Mutations in an antibody Fv against a bacterial nucleotidyltransferase domain protein

Target, a bacterial polymerase beta nucleotidyltransferase domain-containing protein: MIKATPEQLKIISAILAVHVPGVEARVFGSRITGTPKDYSDLDLALVGAAKLDTAVIGNLREAFEESDIPFRVDIIDWHSISKEFQKIILKKYEVLTP

Starting Fv: VH: QVQLQESGPGLVKPSETLSLTCTVSGFSLSSAAVHWVRQAPGKGLEWLGVIFVGIGTDYNTPFTSRLTISVDTSKNQFSLKLSSVTAADTAVYYCARERNNGLDHWGQGTLVTVSS VL: EIVLTQSPDFQSVTPKEKVTITCRASQSIRDNLHWYQQKPDQSPKLLIKHASTLQSGIPSRFSGSGSGTDFTLTINSLEAEDAATYYCQQNGIPPATFGQGTKLEIK

Computed backbone of the complex, before any changes:
């Protein structure tokens, strides 16, 4: 289970739908595997068909910055991280569904 | 526009409970987090705790036995109660809204003096 | 608990000078360090989030840098209205903590 409120997940999904329509978002890290403190980052790996444009990632970060979510939504591009890190994420993640 | 405003009695007697209200507007409470921070006269900022609406609270270690932070969403109000106060609890008390890890809007603060 | 140690505690400065304030964390907090300005008799005001992200409405003469344990707030050309106390704050490792503050005064 993703450790965030339904309202927070709705806000995150709405931003993703505007900026990266059709891209799978995988939640990983402390909000899946651990017992996060309430102000831990929410970690997202974005899995597009190919590496996302740096400008798209920047616009996404700005949109999350301007939202009312109290924590940071920390975004990485699946195709930009090491194979080792991909394997770590694959051990435990959840897909963010709208 | 986001607004926060603290209110409560300015004078509290030693050993009694300090009770404050933070009235808020301009943002949705259903996903919000509000922090309480205090500042003794001439001193620095001291973090007291946070409430994440619908999730829970976290308190600074020295205050875990005396501090309660709560919310009444129907009144747009957050509350702070600090029991068994002493002169060391004399301070300006602030509430502040958290957005994206930063405390981006603060109330004006309210001075609470603990004196007999 | 993460201790944030600011340096200096106090600095008397001349307008238009470059001012540097440091904040050192007792252990790594990555980029989870934020800077606030507090003018006399006012509430704190958020200047910078995540070490280096300047907040909307804050003059570009303010900048931040650092990661891990060592962080810096810079005012490139000090103006009179910058006389204030500056605080660093971390929320990467609970509980959240503030530095002790750095007071800047105009000579």
């Amino acid at each position: 289970m993703i450790k965030a409120t339904p309202e927070q997940l709705k806000i995150i999904s709405a931003i993703l739908a505007v900026h990266v329509p059709g891209v799978e978002a995988r939640v990983f890290g402390s909000r899946i595997t651990g017992t996060p403190k309430d102000y831990s980052d929410l970690d997202l790996a974005l899995v597009g068909a190919a590496k996302l444009d740096t400008a798209v990632i920047g616009n996404l970060r700005e949109a999350f910055e301007e939202s009312d979510i109290p924590f940071r939504v920390d975004i990485i591009d699946w195709h930009s991280i090491s194979k080792e890190f991909q394997k770590i994420i694959l051990k435990k993640y959840e897909v963010l569904t709208p | 526009q986001v607004q926060l405003q603290e209110s409560g009695p300015g004078l509290v007697k030693p050993s009694e409970t300090l009770s404050l209200t933070c009235t808020v507007s301009g943002f949705s409470l259903s996903s919000a987090a509000v922090h309480w921070v205090r500042q003794a006269p001439g001193k620095g900022l001291e973090w007291l705790g946070v409430i994440f609406v619908g999730i829970g609270t976290d308190y600074n270690t020295p205050f875990t036995s005396r501090l309660t932070i709560s919310v009444d969403t129907s009144k747009n109000q957050f509350s702070l109660k600090l029991s068994s106060v002493t002169a060391a609890d004399t301070a300006v008390y602030y509430c502040a809204r958290e957005r994206n890890n930063g405390l981006d809007h603060w109330g004006q603060g309210t001075l609470v003096t603990v004196s007999s | 608990e993460i201790v944030l140690t600011q340096s200096p505690d106090f600095q008397s400065v001349t307008p238009k000078e470059k001012v540097t304030i440091t904040c050192r964390a007792s252990q790594s907090i990555r980029d989870n360090l934020h800077w606030y300005q507090q003018k006399p008799d006012q509430s704190p005001k958020l200047l910078i989030k995540h070490a280096s992200t300047l907040q909307s409405g804050i003059p570009s003469r303010f900048s931040g840098s650092g990661s891990g344990t060592d962080f810096t707030l810079t005012i490139n050309s000090l103006e009179a209205e910058d006389a204030a106390t500056y605080y660093c704050q971390q929320n990467g490792i609970p509980p959240a903590t503030f530095g002790q503050g750095t007071k800047l005064e105009i000579k």

Binder residues are labelled VH or VL, unlabelled residues belong to the target, and numbering is sequential along each chain. The site centred on two target loops, one carrying K37 to D41 and the other S67 to R72, flanked by helical residues including Q8 and E65. In the starting design, CDR-H3 ran along the second loop, CDR-H2 and CDR-L3 surrounded Y39, and the light chain formed salt bridges with E65, R72 and D74. All structures and binding outcomes described here were predicted by computation, not measured.

1. VH V53->Y, in CDR-H2, gave a far poorer predicted binder than the starting design. The valine had only grazed T5, and the mutant could not be placed reliably on the target. The loop may not accommodate a large aromatic ring here, but so slight a contact does not explain the result.

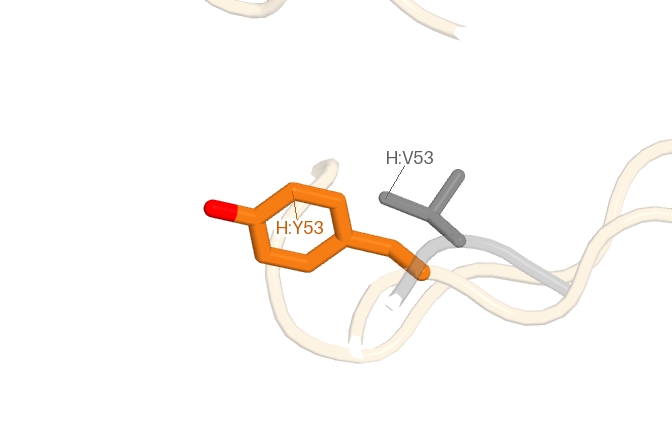
VH V53->Y, with the old side chain gray and the new one orange; target residues, blue in close-ups, are too distant to appear here. In every panel, a dashed line is a polar contact in that particular model; the discussion ignores those that don't recur across predictions.

2. Predicted affinity fell sharply with VH V50->M in CDR-H2 and VL D31->Q in CDR-L1. The valine had rested against Y39, and the aspartate had formed a salt bridge with R72. No dependable complex emerged. Either the longer methionine or the loss of negative charge could have been responsible.

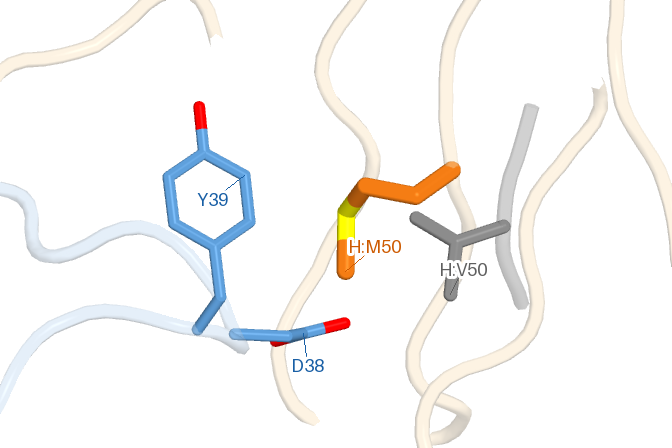
VH V50->M with target D38 and Y39.

3. VH S31->H, in CDR-H1, was predicted to be strongly deleterious. The serine had lain against the helical Q8 and made a backbone hydrogen bond to it. An imidazole ring may fit poorly so near the helix, although the mutant's binding mode was too uncertain to show this.

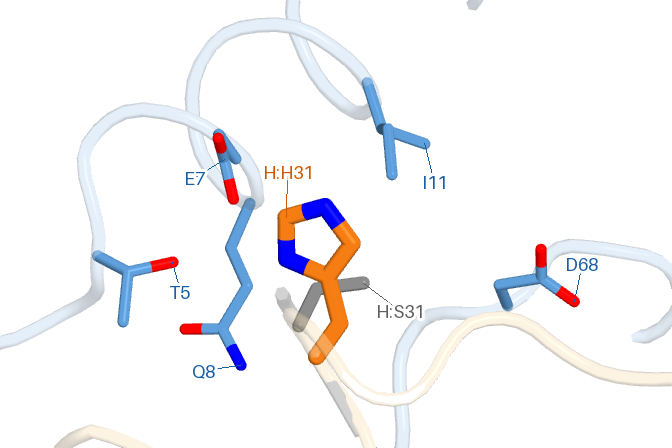
VH S31->H with target residues including T5, E7 and Q8.

4. The mutant combining VH V50->I with VH E98->D, in CDR-H3, came out far behind in the prediction. The original side chains had contacted Y39 and P70, respectively, and the new ones could not be located with confidence. One mutation added a carbon and the other removed one without altering charge, suggesting sensitivity to shape at one or both positions.

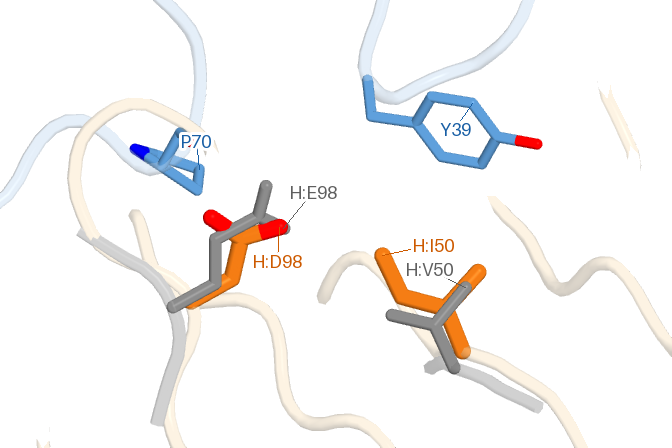
VH E98->D and VH V50->I with target Y39 and P70.

5. Together, VH R99->H in CDR-H3 and VL P94->E in CDR-L3 made a much poorer predicted binder. The arginine had stretched along E66, S67 and D68, hydrogen bonding to the E66 backbone, while the proline had touched K37 and Y39. The mutant had no well-defined placement. Losing either arginine's reach and charge beside an acidic patch or proline's rigid ring could account for this.

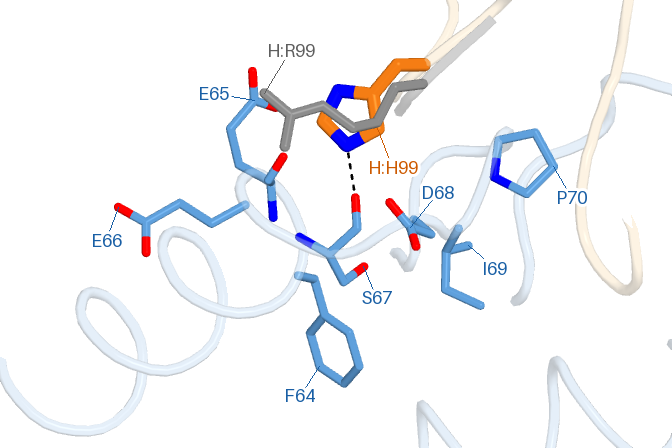
VH R99->H with the target segment from F64 to P70.

6. VH F52->L, in CDR-H2, was predicted to be neutral and was not kept. Phenylalanine had contacted D38, Y39 and P70, whereas leucine reached only Y39, and VH I55 gained a contact with A4. A smaller hydrophobic side chain apparently sufficed here.

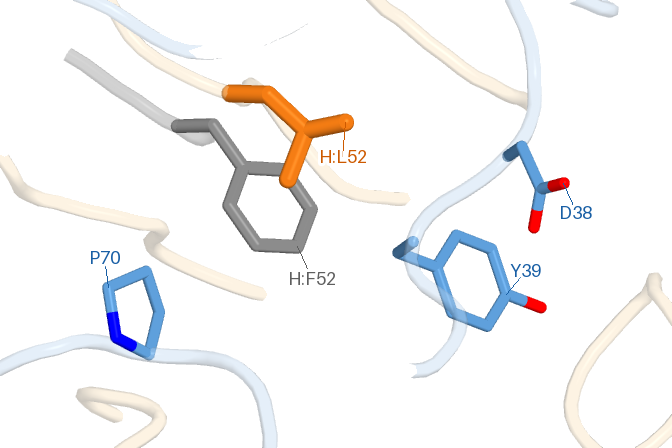
VH F52->L with target D38, Y39 and P70.

7. With VL D31->E, predicted affinity fell steeply. The aspartate had paired with R72, but glutamate yielded no reliable complex despite having the same charge. The salt bridge therefore seemed to depend on the exact position of the carboxylate, which an extra methylene would shift.

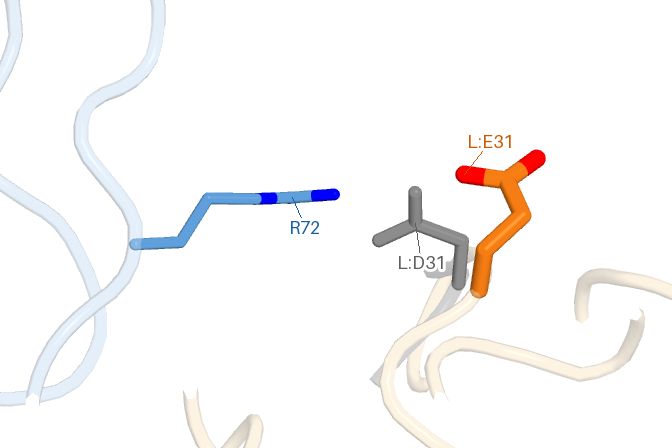
VL D31->E with target R72.

8. VH T57->I, in CDR-H2, came out level in the prediction and was not carried forward. Threonine had made no consistent target contact, and isoleucine only brushed D38. Exchanging a polar side chain for a nonpolar one probably mattered little at this edge of the interface.

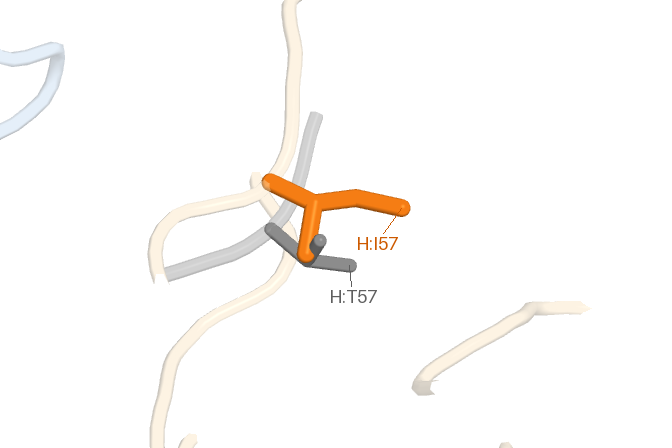
VH T57->I, with no target residue near enough to be drawn.

9. Predicted affinity was essentially unchanged by VH D58->E in CDR-H2. The longer side chain turned a marginal contact with Y39 into firmer packing, while VH V50 lost its own contact with that residue. These shifts may have cancelled, and the starting design remained the running best.

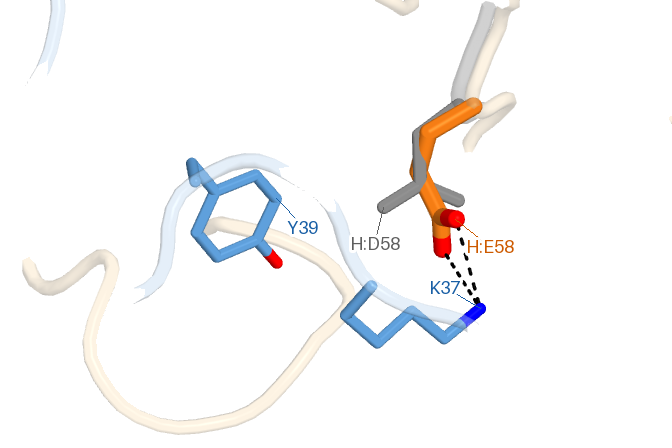
VH D58->E with target K37 and Y39.

10. VH G56->D in CDR-H2, combined with VH E98->Q, produced a better predicted binder, which became the running best. Glutamine kept the glutamate's packing against P70 and added a hydrogen bond to its backbone, which an amide can donate and a carboxylate cannot. VH R99 gained a bond to the E65 backbone, while VH V50 lost contact with Y39 and VH N101 lost its bond to the R72 backbone. The new aspartate put a like charge near D38, which glycine had scarcely reached. Glutamine was thus the more plausible source of the gain, but neither mutation was tried alone.

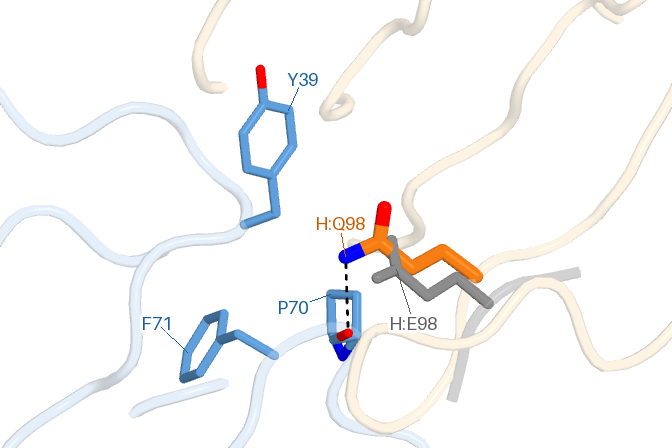
VH E98->Q with target Y39, P70 and F71.

11. Pairing VH S31->G with VH N100->L, in CDR-H3, was predicted to be highly deleterious. In the running best, the serine hydrogen bonded to T5 and E7 and lay against T5 and Q8; glycine kept only the backbone bond to Q8. Leucine preserved the asparagine's E65 contact and main-chain bonds with I69 and P70 but lost R72, and VH R99 lost its bond to the E66 backbone. Removing either polar side chain could have been costly.

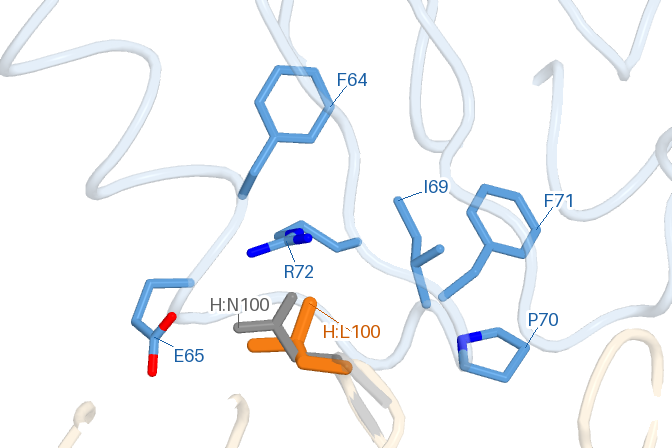
VH N100->L with target residues including E65, I69, P70 and R72.

12. VL D31->K came out far behind the running best in the prediction. It replaced the acidic partner of R72 with a positive charge, and no convincing bound arrangement was found. Repulsion was a likely contributor, although the glutamate mutant had suggested that length also mattered.

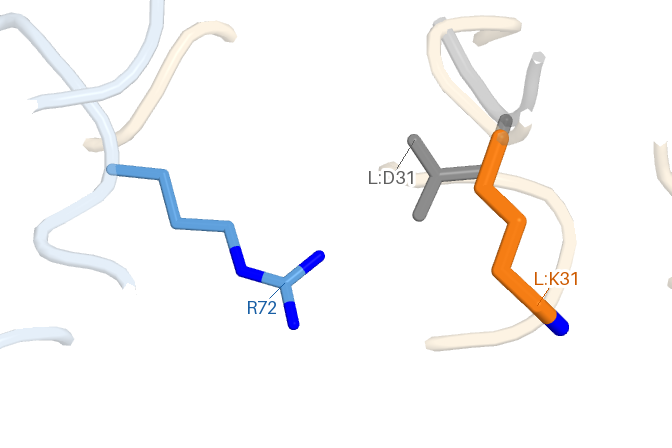
VL D31->K with target R72.

13. The VH S31->Y mutant was a poorer predicted binder. Tyrosine spread over E7, Q8, I11 and D68 and kept the backbone bond to Q8, while VH R99 gained a salt bridge with D68. However, the hydrogen bonds to T5 and E7 disappeared. Taken with the histidine and glycine mutants, this suggested that a small hydroxyl side chain suited the start of this helix better than broad packing did.

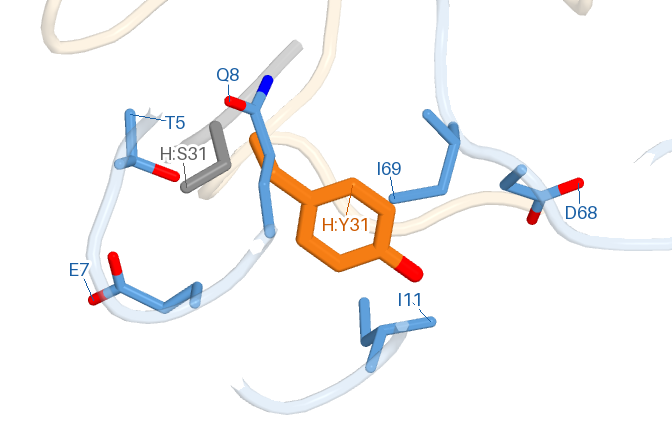
VH S31->Y with target residues including T5, E7, Q8, I11 and D68.

14. Predicted affinity rose with VL T53->P in CDR-L2, and this mutant became the running best. Threonine had only skimmed E65, and proline made no persistent target contact. Elsewhere, VH W47 and VH V50 gained packing against Y39, and VH N101 gained a hydrogen bond to D41. Proline restricts the backbone and may have acted indirectly through loop shape, since its own contacts did not explain the gain.

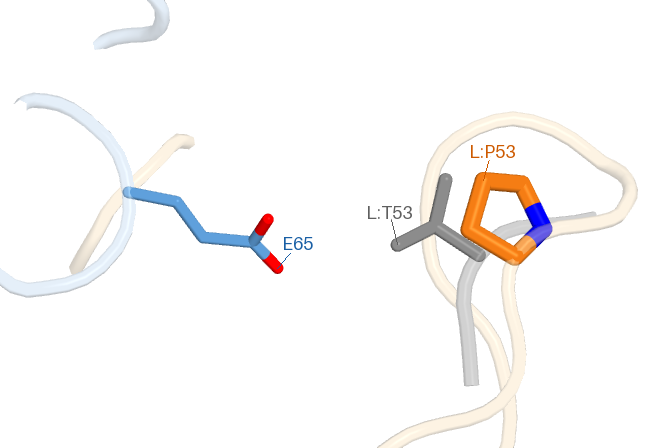
VL T53->P with target E65.

15. VH N100->H was predicted to be strongly deleterious. Histidine retained the asparagine's contacts with E65 and R72 and its main-chain bonds with I69 and P70, adding contact with F64 and a hydrogen bond to E65. VH D58 lost its packing against K37, which hardly explains so large a fall. As the leucine mutant had also fared badly, this position may favor a compact amide.

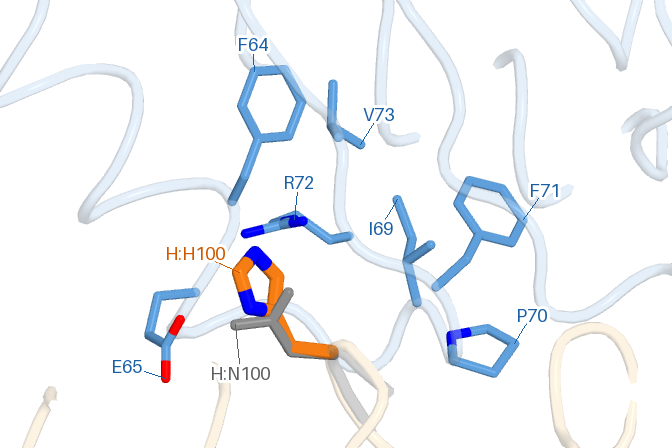
VH N100->H with target F64, E65 and I69 to V73.

16. VH V50->I with VH G54->A, both in CDR-H2, came out behind in the prediction and was not kept. Isoleucine met Y39 as valine had, alanine grazed T5 as glycine had, and VH R99 gained contact with E66. The contacts offered no clear cause, though crowding near Y39 or loss of glycine's backbone freedom was possible.

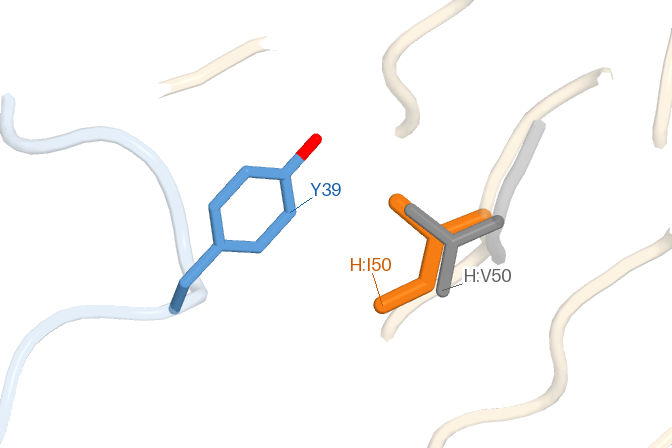
VH V50->I with target Y39.

The best design overall was mutant 14, which carried VH G56->D, VH E98->Q and VL T53->P. It was a far better predicted binder than the start, with a confidently modelled interface.

Final Fv: VH: QVQLQESGPGLVKPSETLSLTCTVSGFSLSSAAVHWVRQAPGKGLEWLGVIFVGIDTDYNTPFTSRLTISVDTSKNQFSLKLSSVTAADTAVYYCARQRNNGLDHWGQGTLVTVSS VL: EIVLTQSPDFQSVTPKEKVTITCRASQSIRDNLHWYQQKPDQSPKLLIKHASPLQSGIPSRFSGSGSGTDFTLTINSLEAEDAATYYCQQNGIPPATFGQGTKLEIK

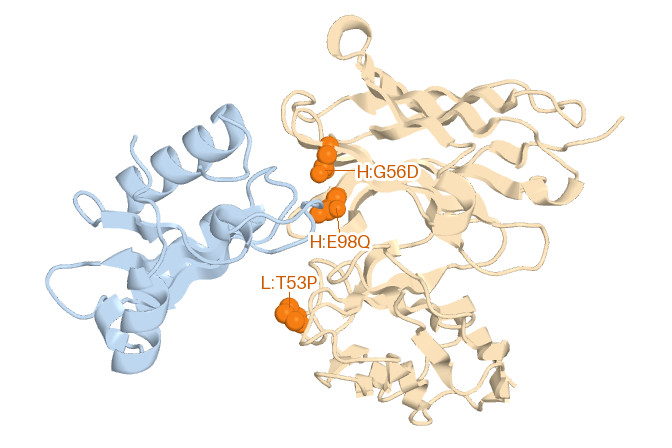
The whole final complex, with the target pale blue, the binder pale orange and the side chains that differ from the start as orange spheres.

The predictions favored a binder whose CDR-H3 hydrogen bonded to the target backbone between E65 and R72, using a neutral amide at VH Q98, a long basic side chain at VH R99 and compact amides at VH N100 and VH N101. Salt bridges surrounded this core, joining VH R97 to D68, VL K49 to E65, and the short acidic VL D31 to R72. Y39 was best served by a hydrophobic surround of VH W47, VH V50, VH F52 and VL P94, with leucine tolerated in place of the phenylalanine. The small hydroxyl side chain of VH S31 suited T5 and E7, and proline was favored at VL position 53, just outside the interface.

The predictions disfavored lengthening VL D31 or reversing its charge, placing rings at VH S31 or VH V53, and enlarging VH N100. Larger residues at VH V50 also fared poorly, though they were tried only alongside other mutations. Added contacts alone did not ensure higher predicted affinity, and this site appeared to reward well-placed polar groups more than extra bulk.